Engineer: The target is bacterial holo-[acyl-carrier-protein] synthase: MIYGTGVDIIEIKRIQNSLTKFSPRFEEKVFTDNEIRYCQSQADPVKHFAARFAVKEAVSKSLGTGISKEVGLKDIEVVNQDSGKPLVVMNGQGKKLFEKLNLKCIHISISHDKHYAIAQAIAEQ

The starting binder is an antibody Fv: VH: EVQLVQSGAEVKKPGSSVKVSCKASGGIFRGQTISWVRQAPGQGLEWMGVIGPGYGLINYAQKFQGRVTITADESTSTAYMELSSLRSEDTAVYYCARHRRVPTTIIYWGQGTLVTVSS VL: NFMLTQPHSVSESPGKTVTISCTRSSGSIDDDYVQWYQQRPGSAPTTVIYENKKRPSGVPDRFSGSIDSSSNSASLTISGLKTEDEADYYCQSWDYSDMVVVFGGGTKLTVL

Co-folded model of the target and the binder:
């Protein structure tokens, strides 16, 4: 059963500006250490950061809360399988909400071009 | 592991230019951020500028603005620093250094390249 | 932008503890991370402390870093001093406003 859906689109240049002007505060506030290490190891780090930002927004929308005290940006962690497939792991307060809603999993899909990243989330019960 | 290997020592005349190379290994070069730092004989460390190709980052210390050009060649995993209109006070060891984080934390240093400017 | 001020030199006997200060002239020392580099004569710098207090692999735990917000300073502390610790030491931080790397003037450590 689908509990909710969410989608978010982000301008990659917005993330680029934040990473170059407000480092390290921006990325440490928004992303987990695992996410930062993964993105920084990529040929186009900004694109990967933008995609993860879009996932966090899309997931929060799929839960009906947006980013809030119940689910913070770092509570929504993108983790890559060995295959490279991205998955969402809920931590902290976001994990408590995930359990309260009896969710089974949160599915994500990511796409990007030169200027934009987009993420879709489907919360499954 | 990360390694930064720089080009060899150079002797230059005043008014000429020098271009020092820094070949990086240990990861995808485009995602790396490289600073250039110089040290005149008996002096401290002086930051010249930074390039982060994957971040669209290029910035120079004001002292060197207009004389320094920092570039990167992703196909060879090499950063370059070119300093023009050389003067005797530009005699120094020139280091490249890799940041752990953009653009704040330098953690890996090249071996240094001595540039001597003499008439 | 701000300046980072270090003592020109410090000295101490083997086995003792030395602390090298790094004082920020304007703005807060807490605005960005502080790094510490060791440089022996004729050699490239090497990192002994990054991100205020972290040690790279291979750096002994007798090297430690700290931040004192009240004095607007960072410190490198070296305990159990060895003759091999004789070197120049530089602190470094980031000037958020001007987007530039700032180095301290350096401190010559002599182990007597």
């Amino acid at each position: 059963m689908i509990y909710g859906t969410g989608v978010d689109i982000i301008e990659i240049k917005r993330i680029q500006n934040s990473l170059t002007k407000f480092s390290p505060r921006f990325e440490e506030k928004v992303f987990t250490d695992n996410e930062i290490r993964y993105c920084q190891s990529q040929a186009d780090p900004v694109k990967h950061f933008a995609a993860r930002f879009a996932v966090k927004e899309a997931v929060s929308k799929s839960l009906g809360t947006g980013i809030s005290k119940e689910v913070g940006l770092k509570d929504i962690e993108v983790v890559n399988q060995d295959s490279g497939k991205p998955l969402v792991v809920m931590n902290g307060q976001g994990k408590k909400l995930f359990e309260k809603l009896n969710l089974k999993c949160i599915h994500i899909s990511i796409s990007h071009d030169k200027h934009y990243a987009i993420a879709q989330a489907i919360a499954e019960q | 592991e990360v390694q930064l290997v720089q080009s060899g020592a150079e002797v230059k005349k005043p008014g000429s230019s020098v271009k020092v190379s820094c070949k990086a290994s240990g990861g995808i070069f485009r995602g790396q951020t490289i600073s250039w730092v110089r040290q005149a004989p008996g002096q401290g460390l002086e930051w010249m500028g930074v390039i982060g190709p994957g971040y669209g980052l290029i910035n120079y210390a004001q002292k060197f603005q207009g004389r320094v050009t920092i570039t990167a060649d992703e196909s060879t995993s090499t950063a370059y620093m070119e300093l023009s209109s050389l003067r005797s006070e530009d005699t120094a060891v020139y280091y490249c250094a890799r940041h752990r984080r953009v653009p704040t934390t330098i953690i890996y240093w090249g071996q240094g390249t001595l540039v001597t400017v003499s008439s | 932008n701000f300046m980072l001020t270090q003592p020109h030199s410090v000295s101490e006997s083997p086995g003792k503890t030395v602390t090298i200060s790094c004082t920020r002239s304007s703005g807060s020392i807490d605005d960005d991370y502080v790094q510490w580099y060791q440089q022996r004569p004729g050699s490239a710098p090497t990192t002994v402390i990054y991100e205020n207090k972290k040690r790279p692999s291979g750096v002994p735990d007798r090297f430690s870093g700290s931040i004192d917000s009240s004095s607007n300073s960072a410190s490198l502390t070296i305990s159990g001093l060895k003759t091999e610790d004789e070197a120049d030491y530089y602190c470094q931080s980031w000037d958020y406003s001007d987007m530039v790397v700032v180095f301290g003037g350096g401190t010559k450590l002599t182990v007597l």

Where do they meet?

Analyst: On a mostly helical patch of the target. Heavy-chain Ile28, Arg30 and Tyr55 cover its Ala43 to Val46 stretch, heavy-chain Arg101 and light-chain Tyr33 engage its Glu28, and light-chain Asp31 pairs with its Arg25. Numbering is sequential along each chain, and residues without a chain label are the target's. All structures and outcomes here are computed, and none is confirmed by experiment.

Engineer: Each step is compared with the best design so far. What does heavy-chain I28V+G54S do?

Analyst: Predicted affinity is lower. Heavy-chain Ile28 rests on Ala43, and heavy-chain Gly54 skims Ala43 to Val46. Valine shortens one contact and serine may crowd the other, but the variant cannot be placed reliably.

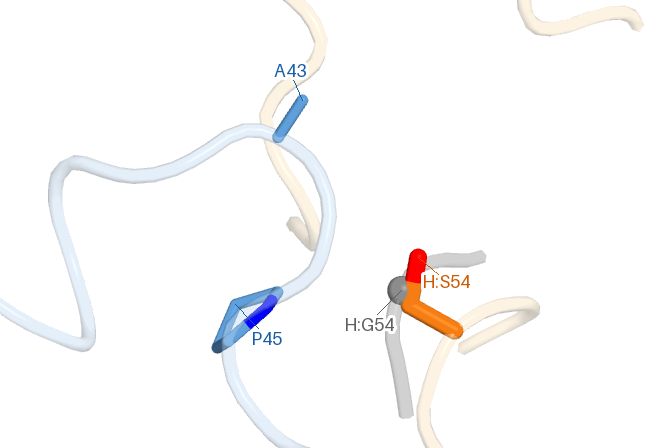
Heavy-chain G54S near Ala43 and Pro45, with the old side chain gray, the new one orange and target residues blue. Dashes in these pictures mark polar contacts in a single prediction; the text counts only contacts that most of the models share.

Engineer: And heavy-chain G31S+I58T?

Analyst: The predicted effect is negative. Heavy-chain Gly31 lies lightly against Gln40, Gln42, Ala43 and Pro45, while heavy-chain Ile58 makes no consistent contact. Serine may lack room, though the resulting binding mode is uncertain.

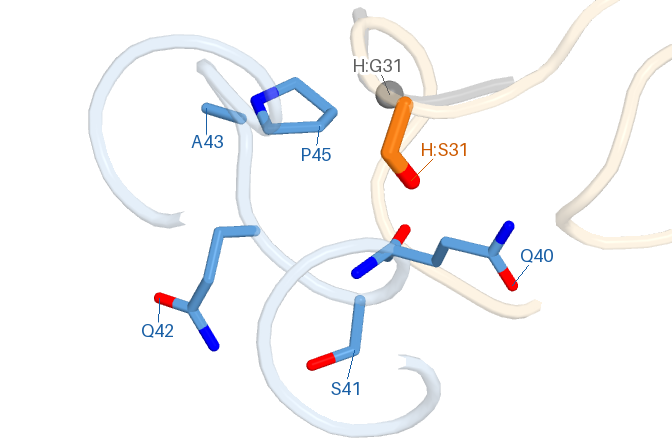
Heavy-chain G31S, overlaid on the earlier pose, near target Gln40 to Ala43.

Engineer: What about heavy-chain R30N+G31L?

Analyst: Predicted binding is weaker. Heavy-chain Arg30 hydrogen-bonds to the Ala43 backbone. Asparagine may fall short of it, and leucine adds bulk beside the same loop. With no dependable structure, either could be responsible.

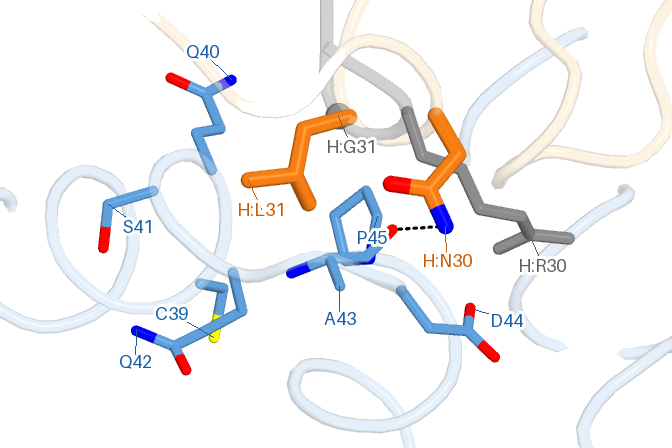
Heavy-chain R30N+G31L beside target Cys39 to Pro45.

Engineer: Heavy-chain R101K + light-chain D31E?

Analyst: That is predicted to be deleterious. The original residues form salt bridges with Glu28 and Arg25, respectively. Both charges survive, so reach or shape may matter, but the new geometry is unresolved.

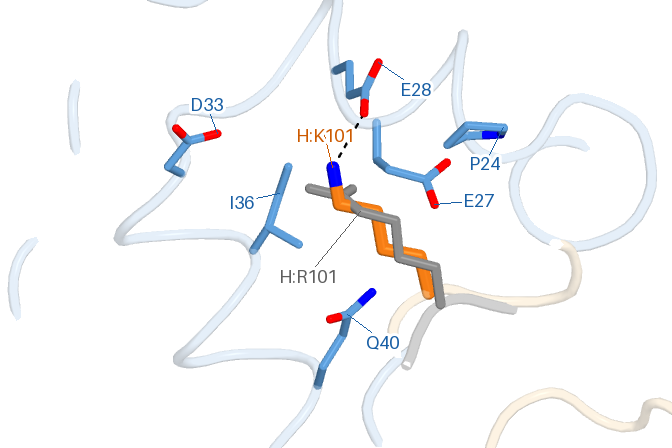
Heavy-chain R101K near target Pro24, Glu27 and Glu28.

Engineer: How does heavy-chain G54S + light-chain D30Y fare?

Analyst: Predicted affinity is lower. Light-chain Asp30 only grazes Arg25, and the variant has no trustworthy placement. This second loss involving heavy-chain G54S hints that glycine suits the approach to Pro45, without isolating it.

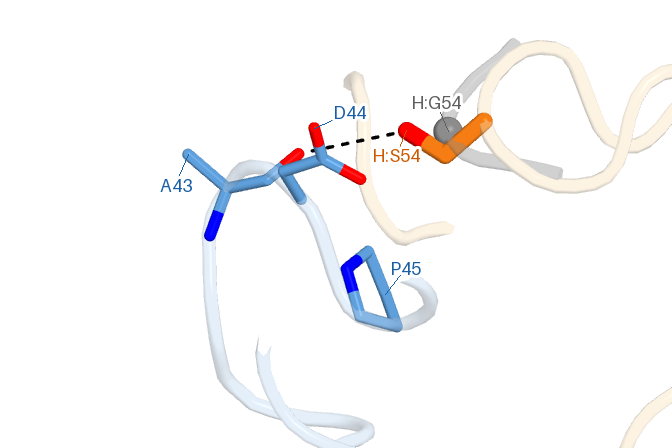
Heavy-chain G54S beside target Ala43, Asp44 and Pro45.

Engineer: And heavy-chain V102I + light-chain D31E?

Analyst: It is predicted to be neutral, so the starting design stays. Heavy-chain Ile102 keeps the hydrogen bond to Ser23, which uses the binder's backbone. Light-chain Glu31 loses the salt bridge and hydrogen bond to Arg25. That pairing therefore seems dispensable, which points to heavy-chain R101K in the earlier loss.

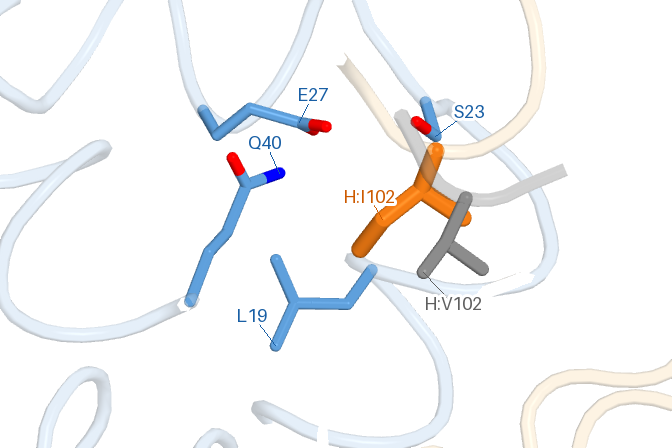
Heavy-chain V102I near target Leu19, Ser23, Glu27 and Gln40.

Engineer: What about heavy-chain R100L + light-chain D32Q?

Analyst: Predicted affinity is much higher, and both mutations carry forward. Heavy-chain Arg100 only brushes Gln40, whereas the leucine's backbone hydrogen-bonds to it. Light-chain Gln32 trades faint contact with Pro24 and Arg25 for a hydrogen bond to the Ser23 backbone, and heavy-chain Thr104 settles against Ser23. Leucine may help seat its loop, while glutamine offers a donor that aspartate lacks. Their contributions cannot be separated.

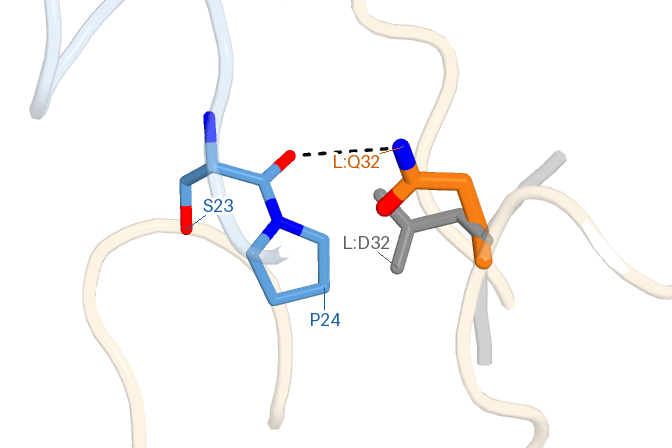
Light-chain D32Q beside target Ser23 and Pro24.

Engineer: On that background, heavy-chain R30Y+Y55R?

Analyst: Predicted binding is far weaker. This removes the arginine bonded to Ala43 and the ring lying against Leu19, Pro45 and Val46. A charge probably suits that nonpolar patch poorly, although the variant's position is uncertain.

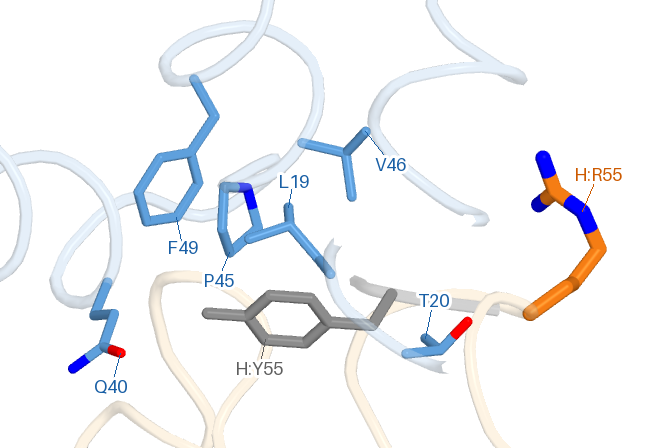
Heavy-chain Y55R, overlaid on the earlier pose, near target Leu19, Pro45 and Val46.

Engineer: Heavy-chain R101T+P103Y?

Analyst: The predicted effect is strongly negative. Threonine cannot reproduce the salt bridge to Glu28, and replacing the proline near Leu19, Thr20 and Ser23 may reshape the binder's loop. No reliable complex emerges to distinguish these explanations.

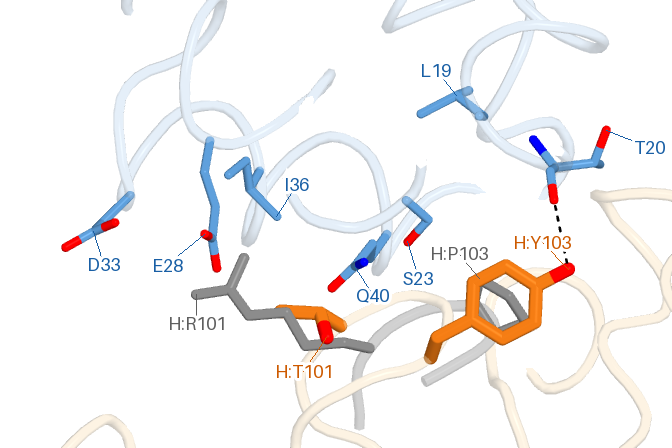
Heavy-chain R101T+P103Y near target Thr20, Ser23 and Glu28.

Engineer: And heavy-chain R30Y+V102D?

Analyst: Predicted affinity is much lower. The original residues hydrogen-bond to Ala43 and Ser23, and the new contacts are unclear. Since isoleucine appears tolerated at heavy-chain position 102, burying a charge there may be costly, as may losing the arginine.

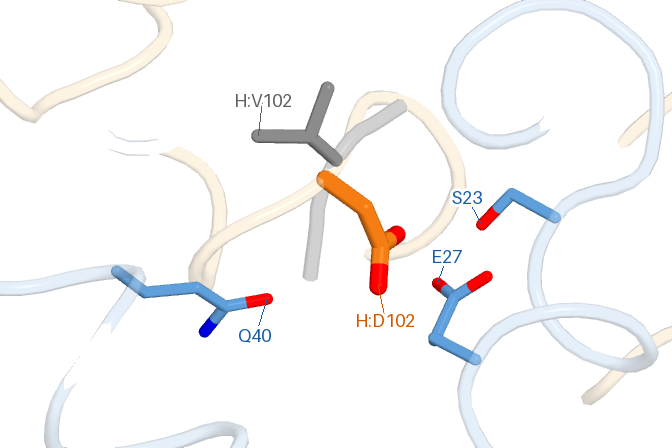
Heavy-chain V102D, overlaid on the earlier pose, near target Ser23, Glu27 and Gln40.

Engineer: What does heavy-chain Y55F+R101Y do?

Analyst: It is predicted to be strongly deleterious. Heavy-chain Phe55 retains the contacts with Leu19, Pro45 and Val46, but heavy-chain Tyr101 leans on Gln40 and the Glu28 salt bridge disappears. The lost charge pair is the likelier cause.

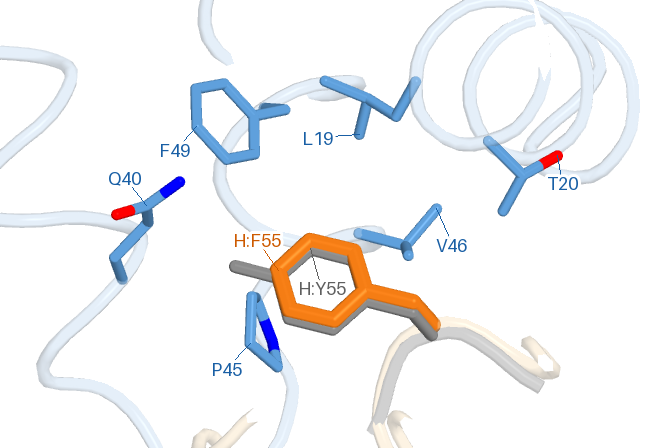
Heavy-chain Y55F near target Leu19, Pro45, Val46 and Phe49.

Engineer: How about heavy-chain R101K+T104Q?

Analyst: Predicted binding is much weaker. Lysine lacks arginine's broad hydrogen-bonding group for Glu28, and glutamine may be too long where threonine meets Ser23. Both are inferences, since the variant has no clear placement.

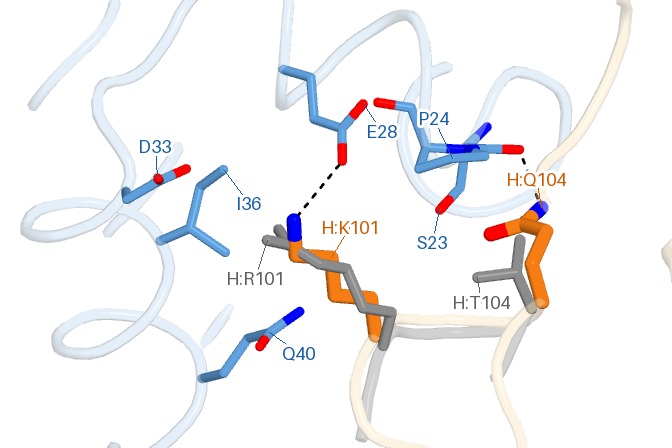
Heavy-chain R101K+T104Q near target Ser23, Pro24 and Glu28.

Engineer: Heavy-chain R101Y + light-chain W94L?

Analyst: The predicted effect is again strongly negative. Glu28 loses its positive partner, and the binding mode becomes uncertain. Light-chain Trp94 has no persistent target contact, though it could support the binder's loops.

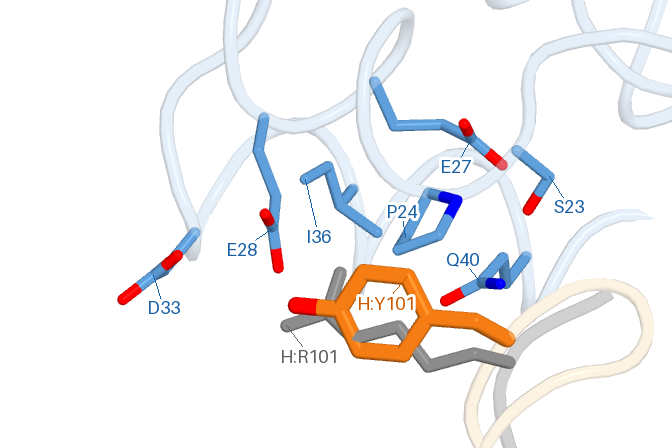
Heavy-chain R101Y near target Glu27, Glu28 and Gln40.

Engineer: And light-chain Y96Q+M99L?

Analyst: Predicted binding is stronger, making this the best design so far. Light-chain Tyr96 merely grazes Lys21, whereas glutamine hydrogen-bonds to that backbone and rests against Phe22. Light-chain Leu99 touches Thr20 more lightly than methionine does. The flexible amide may explain the gain, but the mutations arrive together.

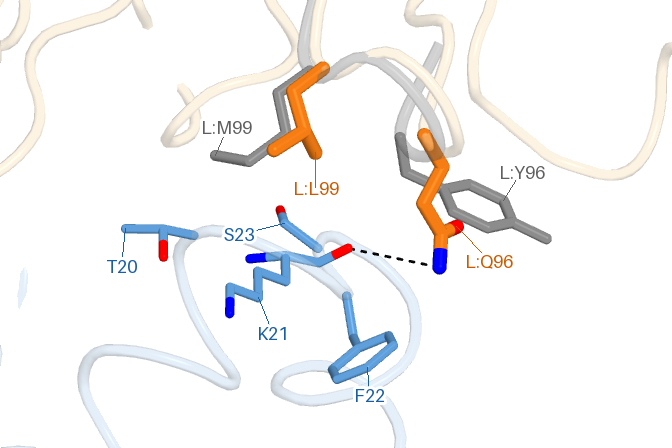
Light-chain Y96Q+M99L beside target Thr20 to Ser23.

Engineer: What about heavy-chain R30D + light-chain Y33R?

Analyst: Predicted affinity is far lower. Light-chain Arg33 makes a salt bridge with Glu28 but gives up tyrosine's packing against Pro24 and Glu28. Heavy-chain Asp30 touches Ala43 without the former hydrogen bond. Heavy-chain Ile28 and Arg101 also lose packing, and heavy-chain Leu100 its bond to Gln40, suggesting a wider disturbance than one new charge pair can offset.

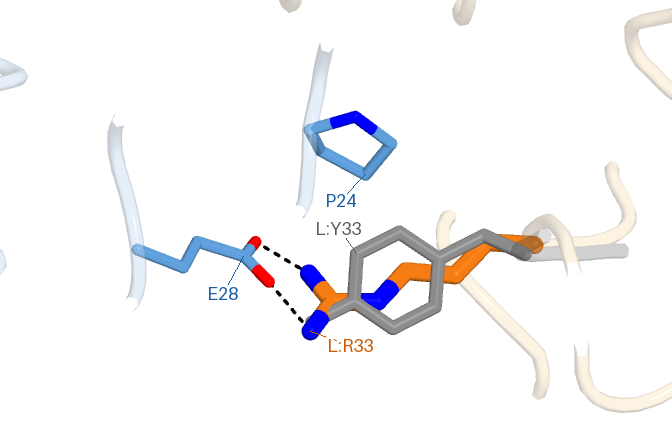
Light-chain Y33R beside target Pro24 and Glu28.

Engineer: Heavy-chain I107V + light-chain Q96S?

Analyst: This step is predicted to be beneficial, and both mutations are kept. Neither residue at heavy-chain position 107 contacts the target consistently. Light-chain Ser96 loses glutamine's bond to Lys21 and contact with Phe22, and heavy-chain Leu57 no longer rests on Thr20. The contacts do not explain the gain.

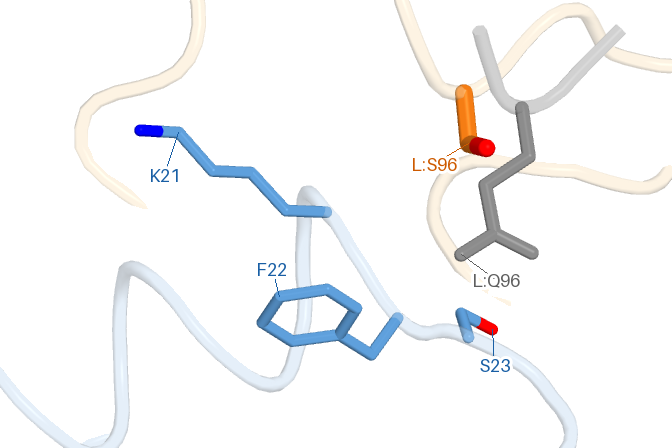
Light-chain Q96S near target Lys21, Phe22 and Ser23.

Engineer: And heavy-chain R30F+G54D?

Analyst: Predicted binding is far weaker. Heavy-chain Arg30 lies against Ala43, and heavy-chain Gly54 sits close to Asp44. Aspartate could bring crowding and repulsion there, but no dependable structure confirms it.

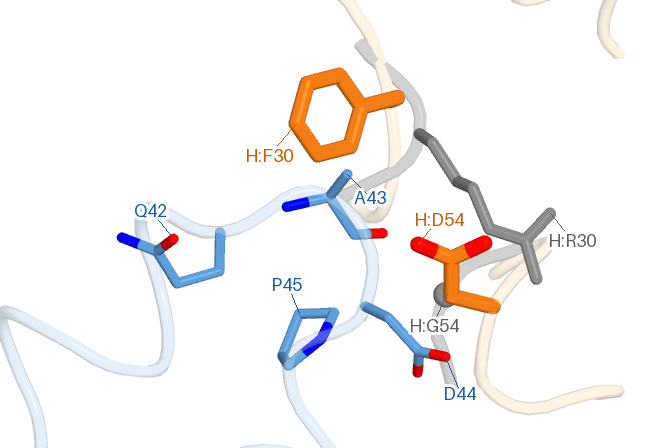
Heavy-chain R30F+G54D, overlaid on the earlier pose, near target Gln42 to Pro45.

Engineer: Which design ranks highest overall?

Analyst: The one carrying heavy-chain R100L+I107V and light-chain D32Q+Y96S+M99L. Its predicted affinity is much higher than the starting design's, and its interface is modelled with confidence.

Its sequence is: VH: EVQLVQSGAEVKKPGSSVKVSCKASGGIFRGQTISWVRQAPGQGLEWMGVIGPGYGLINYAQKFQGRVTITADESTSTAYMELSSLRSEDTAVYYCARHLRVPTTIVYWGQGTLVTVSS VL: NFMLTQPHSVSESPGKTVTISCTRSSGSIDDQYVQWYQQRPGSAPTTVIYENKKRPSGVPDRFSGSIDSSSNSASLTISGLKTEDEADYYCQSWDSSDLVVVFGGGTKLTVL

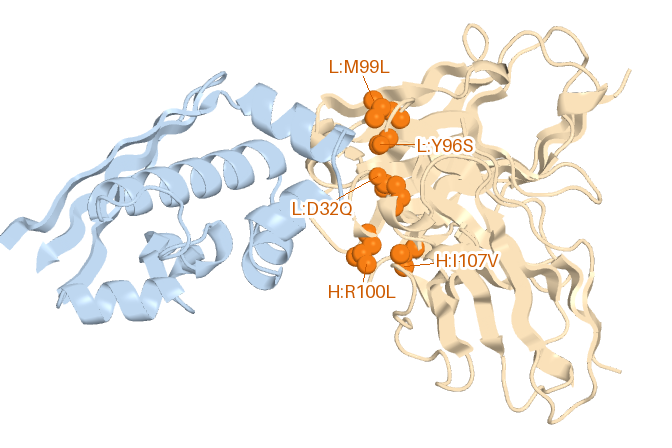
The whole final complex, with the target pale blue, the binder pale orange and side chains that differ from the start as orange spheres.

Engineer: What does this target want from a binder?

Analyst: The predictions favor arginine at heavy-chain 101, bridging Glu27 and Glu28, and tyrosine at light-chain 33, covering Pro24 while hydrogen-bonding to Glu28. They favor an aromatic ring at heavy-chain 55 over Pro45 and Val46, with heavy-chain Ile28 and Arg30 against Ala43. Uncharged heavy-chain Leu100 and light-chain Gln32 are favored as a pair, bonding to Gln40 and Ser23. A nonpolar residue suits heavy-chain 102, while heavy-chain Pro103 and Thr104 and light-chain Leu99 fit along Thr20 to Ser23, with a small polar residue nearby at light-chain 96.

Because the mutations come in pairs, single-position preferences remain inferences. With that caution, the predictions argue against replacing heavy-chain Arg101, even with lysine, replacing heavy-chain Arg30, enlarging heavy-chain Gly31 or Gly54, or putting charge at heavy-chain 55, heavy-chain 102 or light-chain 33.